# Substitutions in a nanobody directed at a Nocardioides response regulator

The starting design was a 116-residue nanobody (VHH), modelled against a largely helical surface of a response regulator transcription factor from Nocardioides sp. Nothing was assayed; every structure and every effect on binding was a computed prediction.

Target sequence: MRETSHRDRDWGLSPRELEVLQMIGHGLSNVEICLRLHLSMNTIKTHIRTAYRRIGVNTRAKAVIWAYRNGLVEENAEWVEEASPDVGDTPTRNEA

Starting nanobody: QVQLVESGGGLVQPRGSLRLSCAASGFVGGIIDMSWYRQAPGKEREMVSTIIKLTGSTNYSDSVKGRFTISRDNAKNTVYLHMNSLKPEDTAVYYCNAFMGKTSPWGQGTQVTVSS

Predicted complex (target, then binder):
């Protein structure tokens, strides 16, 4: 039984494929993923290839987008809020 | 940002057991994995065990396989390292690490000493 709280999703991905896609979504290189998961480069490349096939992408950029859109990457809300609070949505401070 | 507090270290006899705890607070929803590392005097810090938040998958260094078990209490945002069959070679400062993608905060460390 799979329990992904608050989500009804099943892409047929293995646990390793999910882990690799999450780390790709965070911008990790293959070397960094190997270090993080303690797996060989050949193993990581295999997981990437099979994960890409299952989610229907053929580039790393599309895999990053997929990971974001499917909730594998959560940003620190405080960082996001600080990074964007004055970006054009209350112009009284920057334009007045 | 995530803060980590380790506890449970101490002096233990060879072949003894010990449980370390690492309590996480702050933005715990951003944690990708939590790990235990250790650093013995004069040596580099080395991975001991990792648990992936998304999948629950665990990994262990060869030196601790079969003796140590990592586990997590999701309700308390705490990971544990259950150490059995301890050896003098396990003597080190044990550190908790949370990987957040962009950052990777560390705890303060807890000393484990396995005496003869």
């Amino acid at each position: 039984m799979r329990e992904t709280s608050h989500r009804d999703r099943d892409w047929g991905l293995s646990p390793r494929e999910l882990e690799v896609l999450q780390m790709i979504g965070h911008g990790l290189s293959n070397v960094e993923i190997c270090l993080r998961l303690h797996l060989s480069m050949n193993t990581i490349k295999t997981h990437i290839r099979t994960a890409y096939r299952r989610i229907g992408v053929n580039t790393r950029a599309k895999a990053v987008i997929w990971a974001y859109r499917n909730g594998l990457v959560e940003e620190n809300a405080e960082w996001v809020e600080e990074a964007s609070p004055d970006v054009g949505d209350t112009p009284t401070r920057n334009e007045a | 940002q995530v803060q980590l507090v380790e506890s449970g270290g101490g002096l233990v006899q060879p072949r003894g057991s010990l449980r370390l705890s690492c309590a996480a607070s702050g933005f715990v929803g951003g944690i990708i994995d939590m790990s235990w590392y250790r650093q013995a005097p004069g040596k580099e810090r080395e991975m001991v065990s990792t648990i992936i938040k998304l999948t629950g998958s665990t990994n262990y260094s060869d030196s601790v396989k079969g003796r140590f078990t990592i586990s997590r209490d999701n309700a308390k945002n705490t990971v544990y390292l259950h150490m059995n069959s301890l050896k003098p070679e396990d003597t080190a400062v044990y550190y908790c690490n949370a990987f957040m993608g962009k950052t990777s905060p560390w705890g303060q460390g807890t000393q484990v000493t396995v005496s003869s």

Residues are numbered sequentially along each chain, without an antibody numbering scheme.

In the binder's CDR2, I52 lay against target E19 and L37, and L54 against target L18, Q22 and L72. Binder T55 and S57 hydrogen-bonded to target E19, and binder N59 to the backbone of target L37. Target R36 formed a salt bridge with D33 of CDR1 and a hydrogen bond with N97 of CDR3, while binder F99 covered target L28 and R36. Binder F27, I32 and M47 rested on target N76, H26 and H38, respectively.

Each candidate was compared with the reference, the best design up to that point.

## T to L at position 50

The candidate with T to L at position 50 behaved in the model as a severely compromised binder. This CDR2 threonine had only grazed target H38, yet with leucine the nanobody could not be placed reliably. So slight a contact did not explain the loss.

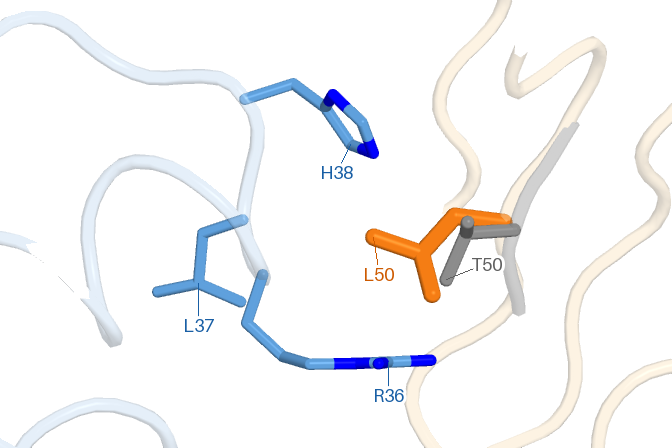
T to L at position 50, overlaid on the reference pose, with the old side chain gray, the new one orange and target R36, L37 and H38 blue. These views use one predicted model apiece and draw its polar contacts as dashes; the discussion ignores those that don't recur across predictions.

## T to N at position 55

With T to N at position 55, the predicted interaction lost much of its strength. Threonine had fitted against target P15 and E19 while hydrogen-bonding to E19; asparagine gave no dependable pose. Since both can donate a hydrogen bond, threonine's compact, branched shape may have mattered.

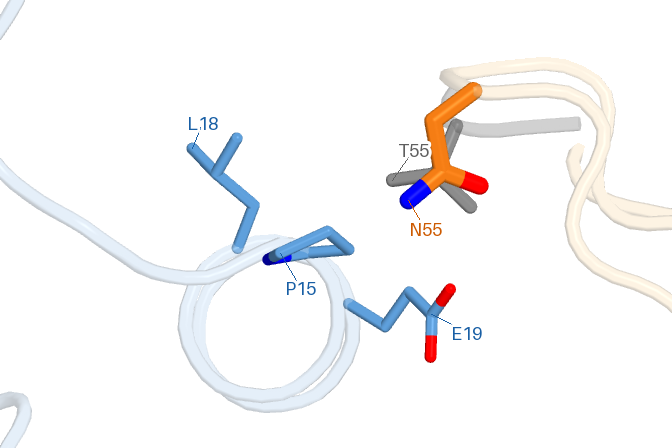
T to N at position 55, overlaid on the reference pose beside target P15, L18 and E19.

## D to P at position 33

Engineered into the reference, D to P at position 33 greatly loosened predicted binding, and the pose became uncertain. Proline cannot replace the salt bridge to target R36, and its ring may also have distorted the CDR1 backbone.

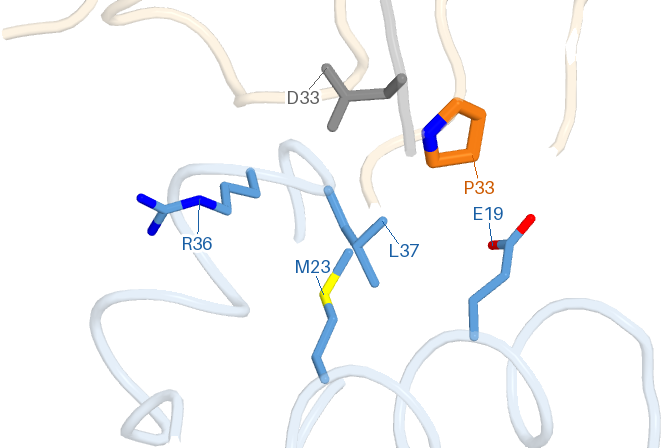
D to P at position 33, with target E19, M23, R36 and L37.

## G to N at position 101

When G to N at position 101 was applied, binding was expected to persist about unchanged. The CDR3 glycine had brushed target H26, whereas asparagine lay against it and hydrogen-bonded to its backbone. The added contact brought no evident benefit, and glycine was retained.

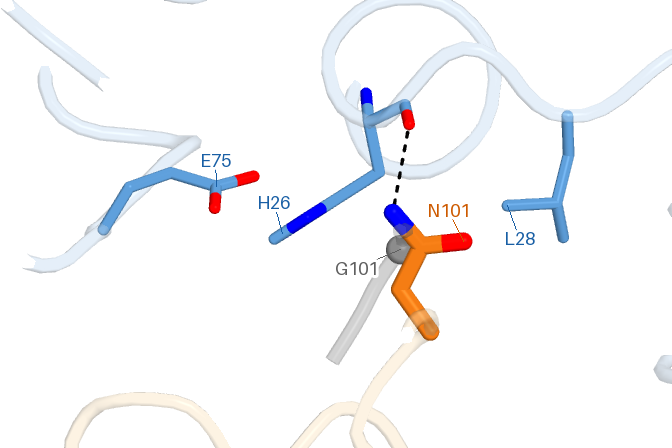
G to N at position 101, with target H26, L28 and E75.

## G to V at position 29, L to V at 54, M to I at 100

For G to V at position 29, L to V at 54 and M to I at 100, the computed result was a large loss of binding. Binder V54 still met target L18 and Q22 but no longer reached L72. Binder residue 29 traded a marginal contact with target E74 for one with A77, and residue 100 lost its light touch on target H26. The pose shifted, and binder F27 left target N76. Shortening residue 54 plausibly contributed, but no substitution was isolated.

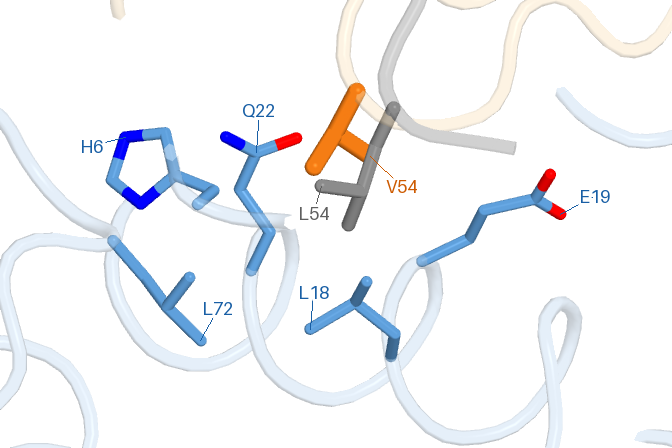
L to V at position 54, with target L18, E19, Q22 and L72.

## T to H at position 50

T to H at position 50 was predicted to leave binding essentially untouched, and it was not kept. A faint contact with target H38 gave way to one with R36. Because histidine was tolerated where leucine was not, polarity or shape probably mattered more here than size alone.

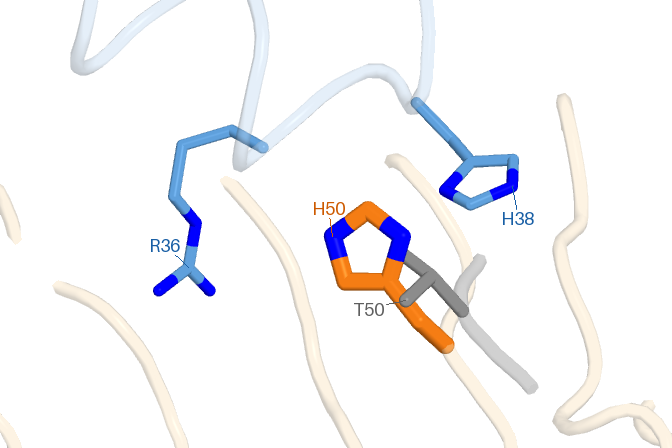
T to H at position 50, with target R36 and H38.

## F to K at position 27, G to H at 29, L to Y at 54

The candidate combining F to K at position 27, G to H at 29 and L to Y at 54 was modelled as a far poorer binder. The original residues had met target N76, E74 (barely) and the L18, Q22 and L72 patch, respectively. No trustworthy pose remained, and this candidate alone could not separate the causes.

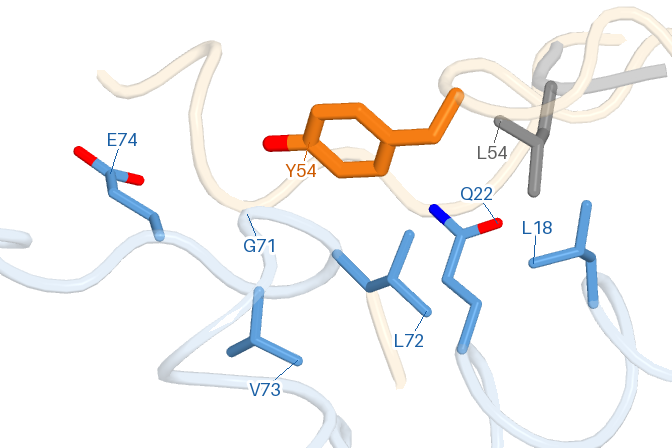
L to Y at position 54, with target L18, Q22, L72 and E74.

## T to D at position 55

With T to D at position 55, the computed interaction became much weaker, and no reliable pose emerged. Aspartate would replace a hydrogen-bond donor with a negative charge beside target E19, so repulsion probably compounded the loss of threonine's fit.

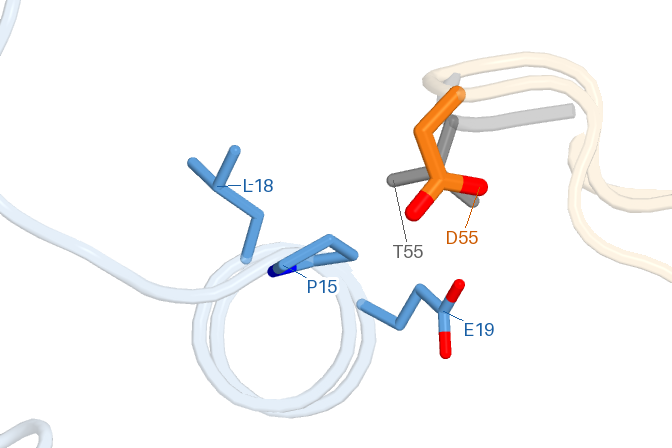
T to D at position 55, overlaid on the reference pose beside target P15, L18 and E19.

## G to Y at position 29, L to F at 54, T to H at 55

Introduced together, G to Y at position 29, L to F at 54 and T to H at 55 sharply loosened predicted binding. The nanobody's placement was uncertain. Rings may have crowded the target surface from P15 to Q22, where binder L54 and T55 had fitted, although tyrosine near target E74 could also have contributed.

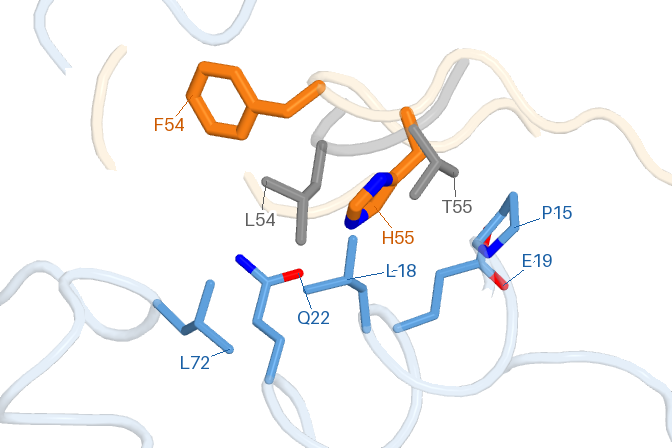
L to F at position 54 and T to H at 55, overlaid on the reference pose beside target P15, L18, E19, Q22 and L72.

## L to Y at position 54

When L to Y at position 54 was applied alone, binding was expected to weaken greatly. Tyrosine by itself was thus enough to unsettle the pose. Its long, rigid side chain probably fitted poorly where leucine had nestled among target L18, Q22 and L72.

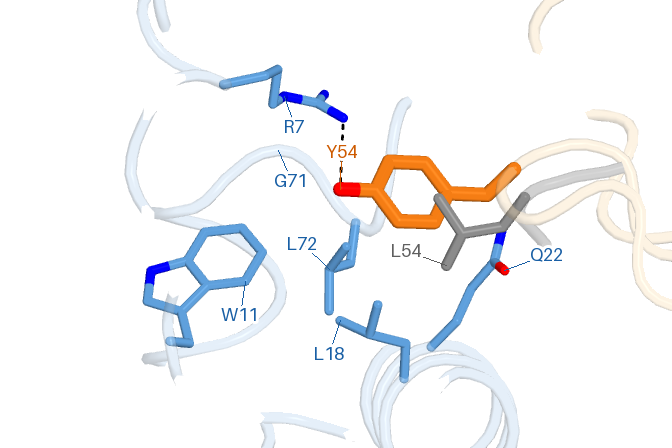
L to Y at position 54, with target W11, L18, Q22 and L72.

## D to M at position 33, I to F at 52, F to W at 99

For D to M at position 33, I to F at 52 and F to W at 99, the predicted result was a loss of binding strength. In a shifted pose, binder M33 lay against target R36 without a salt bridge. Binder F52 added target Q22 and M23 to the earlier contacts, and binder W99 also reached M23. The broader packing may not have repaid the lost polar interaction, but the effects were not separable.

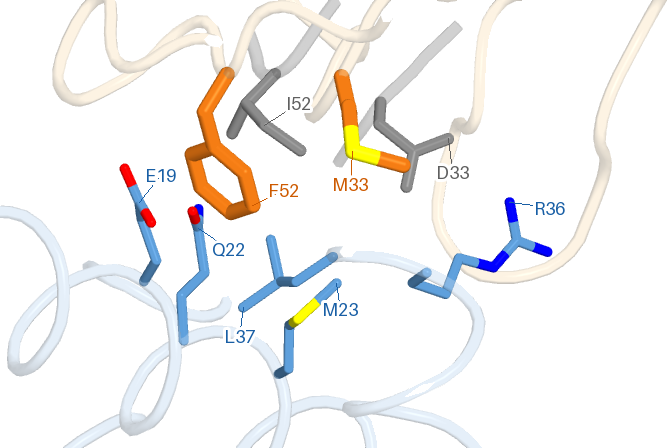
I to F at position 52 and D to M at 33, with target E19, Q22, M23, R36 and L37.

## S to D at position 57

S to D at position 57 was predicted to compromise binding severely. Serine had hydrogen-bonded to target E19, and aspartate yielded no credible pose. As at binder position 55, a carboxylate was probably repelled by that glutamate.

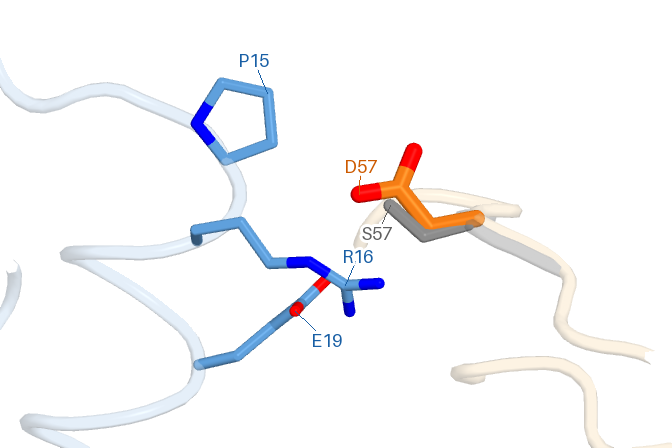
S to D at position 57, overlaid on the reference pose beside target P15, R16 and E19.

## L to N at position 54

The candidate with L to N at position 54 behaved in the model as a much weaker binder, with no settled pose. Asparagine roughly resembles leucine in shape, which suggested that target L18 and L72 also called for a nonpolar partner.

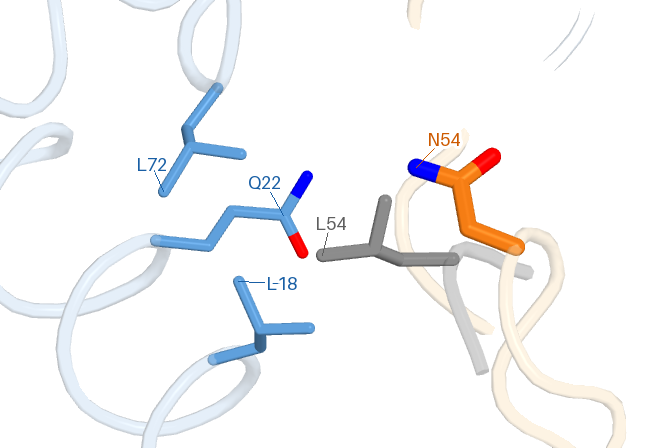
L to N at position 54, overlaid on the reference pose beside target L18, Q22 and L72.

## K to I at position 53

With K to I at position 53, the predicted interaction gained strength, and this candidate became the reference. Neither side chain touched the target consistently, so direct contacts did not explain the gain. The pose shifted, perhaps because isoleucine altered how CDR2 presented the neighbouring I52 and L54.

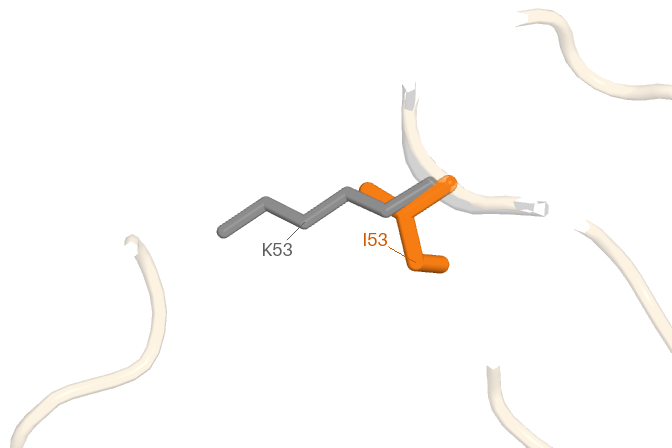
K to I at position 53, with no target residue near enough to be drawn.

## I to V at position 32, I to L at 52, F to L at 99

Engineered into the new reference, I to V at position 32, I to L at 52 and F to L at 99 greatly loosened computed binding. Each position kept its partners, and binder L99 added target M23. As the pose moved, binder S35 and N97 gained hydrogen bonds to target R36, and binder N59 gained one to target R16. However, binder L54 left target L72, and N59 left target H38. Poorer packing may have outweighed the new bonds.

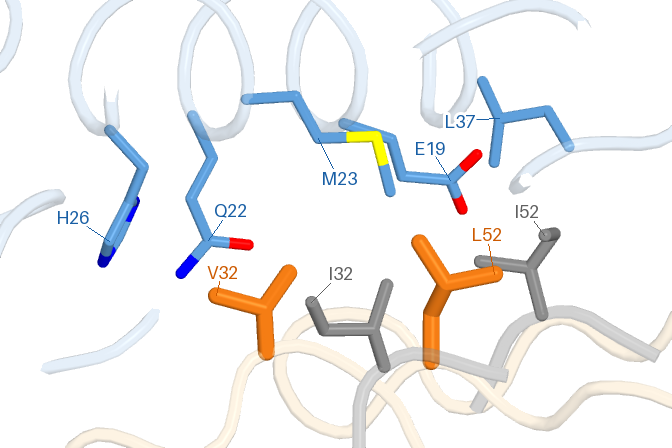
I to V at position 32 and I to L at 52, with target E19, Q22, M23, H26 and L37.

## S to F at position 35

When S to F at position 35 was applied, binding was expected to weaken sharply. Serine had scarcely reached target R36, whereas phenylalanine pressed against it in a shifted pose. The ring may have pushed the binder out of a better fit.

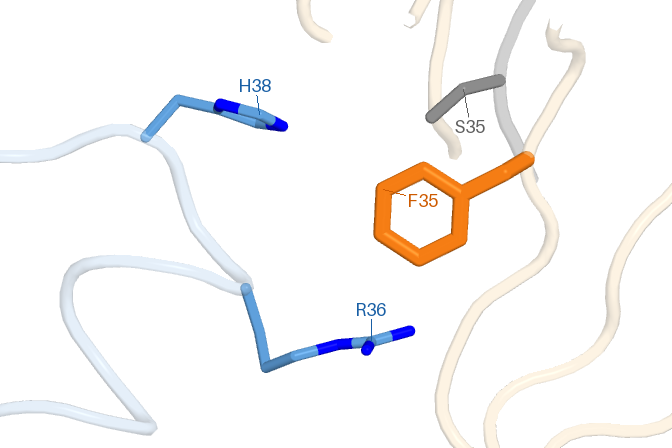
S to F at position 35, with target R36 and H38.

## D to Q at position 33

For D to Q at position 33, the computed result was a gain in binding, and Q33 joined I53 in the reference. The salt bridge to target R36 gave way to hydrogen bonds with both its side chain and its backbone. The pose shifted, and binder I32 lost contact with target M23. Glutamine's longer reach and its ability to both donate and accept hydrogen bonds probably compensated for the lost charge.

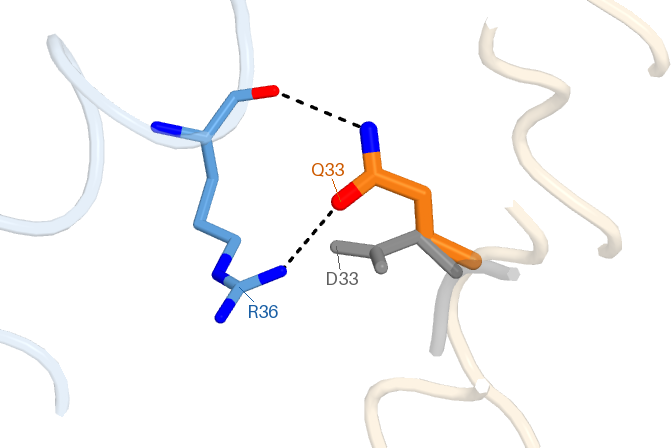
D to Q at position 33, with target R36.

## T to N at position 55, alongside Q33 and I53

Repeated in this reference, T to N at position 55 was again predicted to impair binding severely. Asparagine kept the packing and hydrogen bond with target E19, but bonded to the backbone of target P15 instead of packing against that residue.

Elsewhere, binder I32 regained target M23, and binder N59 and N97 formed hydrogen bonds to the target's L37 backbone and R36, respectively. Binder F27 lost target E74, and binder Q33 lost its bond to the R36 side chain. Threonine's fit against P15 may have helped keep the wider interface aligned.

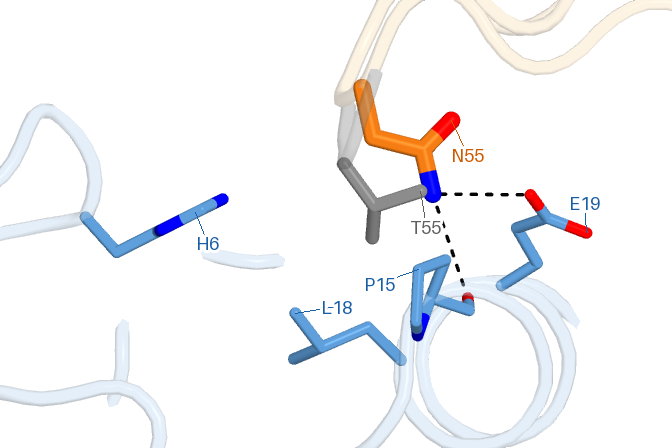
T to N at position 55, with target H6, P15, L18 and E19.

## F to L at position 27, S to G at 35, N to Y at 59

The candidate combining F to L at position 27, S to G at 35 and N to Y at 59 was modelled as an improved binder and became the reference. The pose shifted, and binder residue 27 moved from target E74, E75 and N76 to E78. Binder Y59 lay against target H38, as asparagine had, perhaps offering the histidine a broader face. Binder residue 35 made no lasting contact before or after. The gain could be assigned only to the combination.

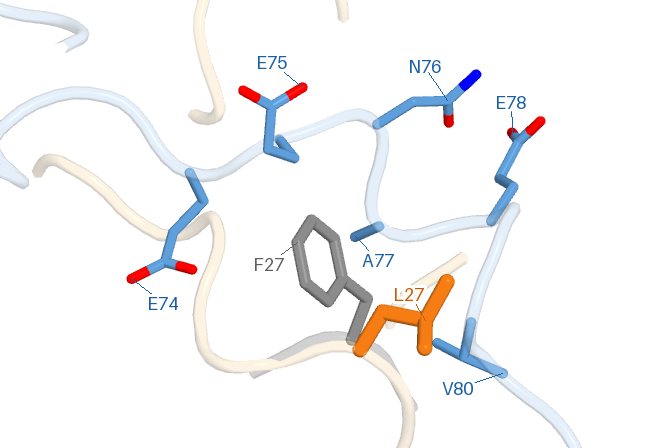
F to L at position 27, with target E74, E75, N76 and E78.

## The resulting design

The best design carried L27, Q33, G35, I53 and Y59. It was predicted to bind far better than the starting nanobody, and its interface was modelled with confidence.

Final nanobody: QVQLVESGGGLVQPRGSLRLSCAASGLVGGIIQMGWYRQAPGKEREMVSTIIILTGSTYYSDSVKGRFTISRDNAKNTVYLHMNSLKPEDTAVYYCNAFMGKTSPWGQGTQVTVSS

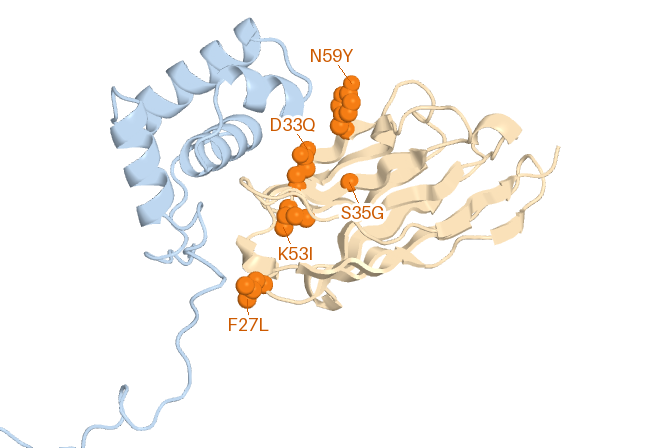
The final complex, with the target pale blue, the binder pale orange and the substituted side chains as orange spheres.

## What this target wants from a binder

The predictions favored a closely fitted CDR2: leucine at position 54 against target L18, Q22 and L72, and small hydroxyl side chains, T55 and S57, at target E19. At target R36 they favored a hydrogen-bonding residue at binder position 33, with glutamine ahead of aspartate.

Hydrophobic binder residues surrounded these contacts, with I32 on target M23 and H26, I52 on target E19 and L37, and F99 on target L28 and R36, although these were varied only in groups. Binder I53 was favored despite lacking steady contact, and L27, G35 and Y59 were favored as a set.

The predictions disfavored acidic residues facing target E19. In the binder they also disfavored asparagine at 54 or 55, tyrosine at 54, proline at 33, leucine at 50 and phenylalanine at 35. Added packing or hydrogen bonds were not in themselves a sign of stronger predicted binding.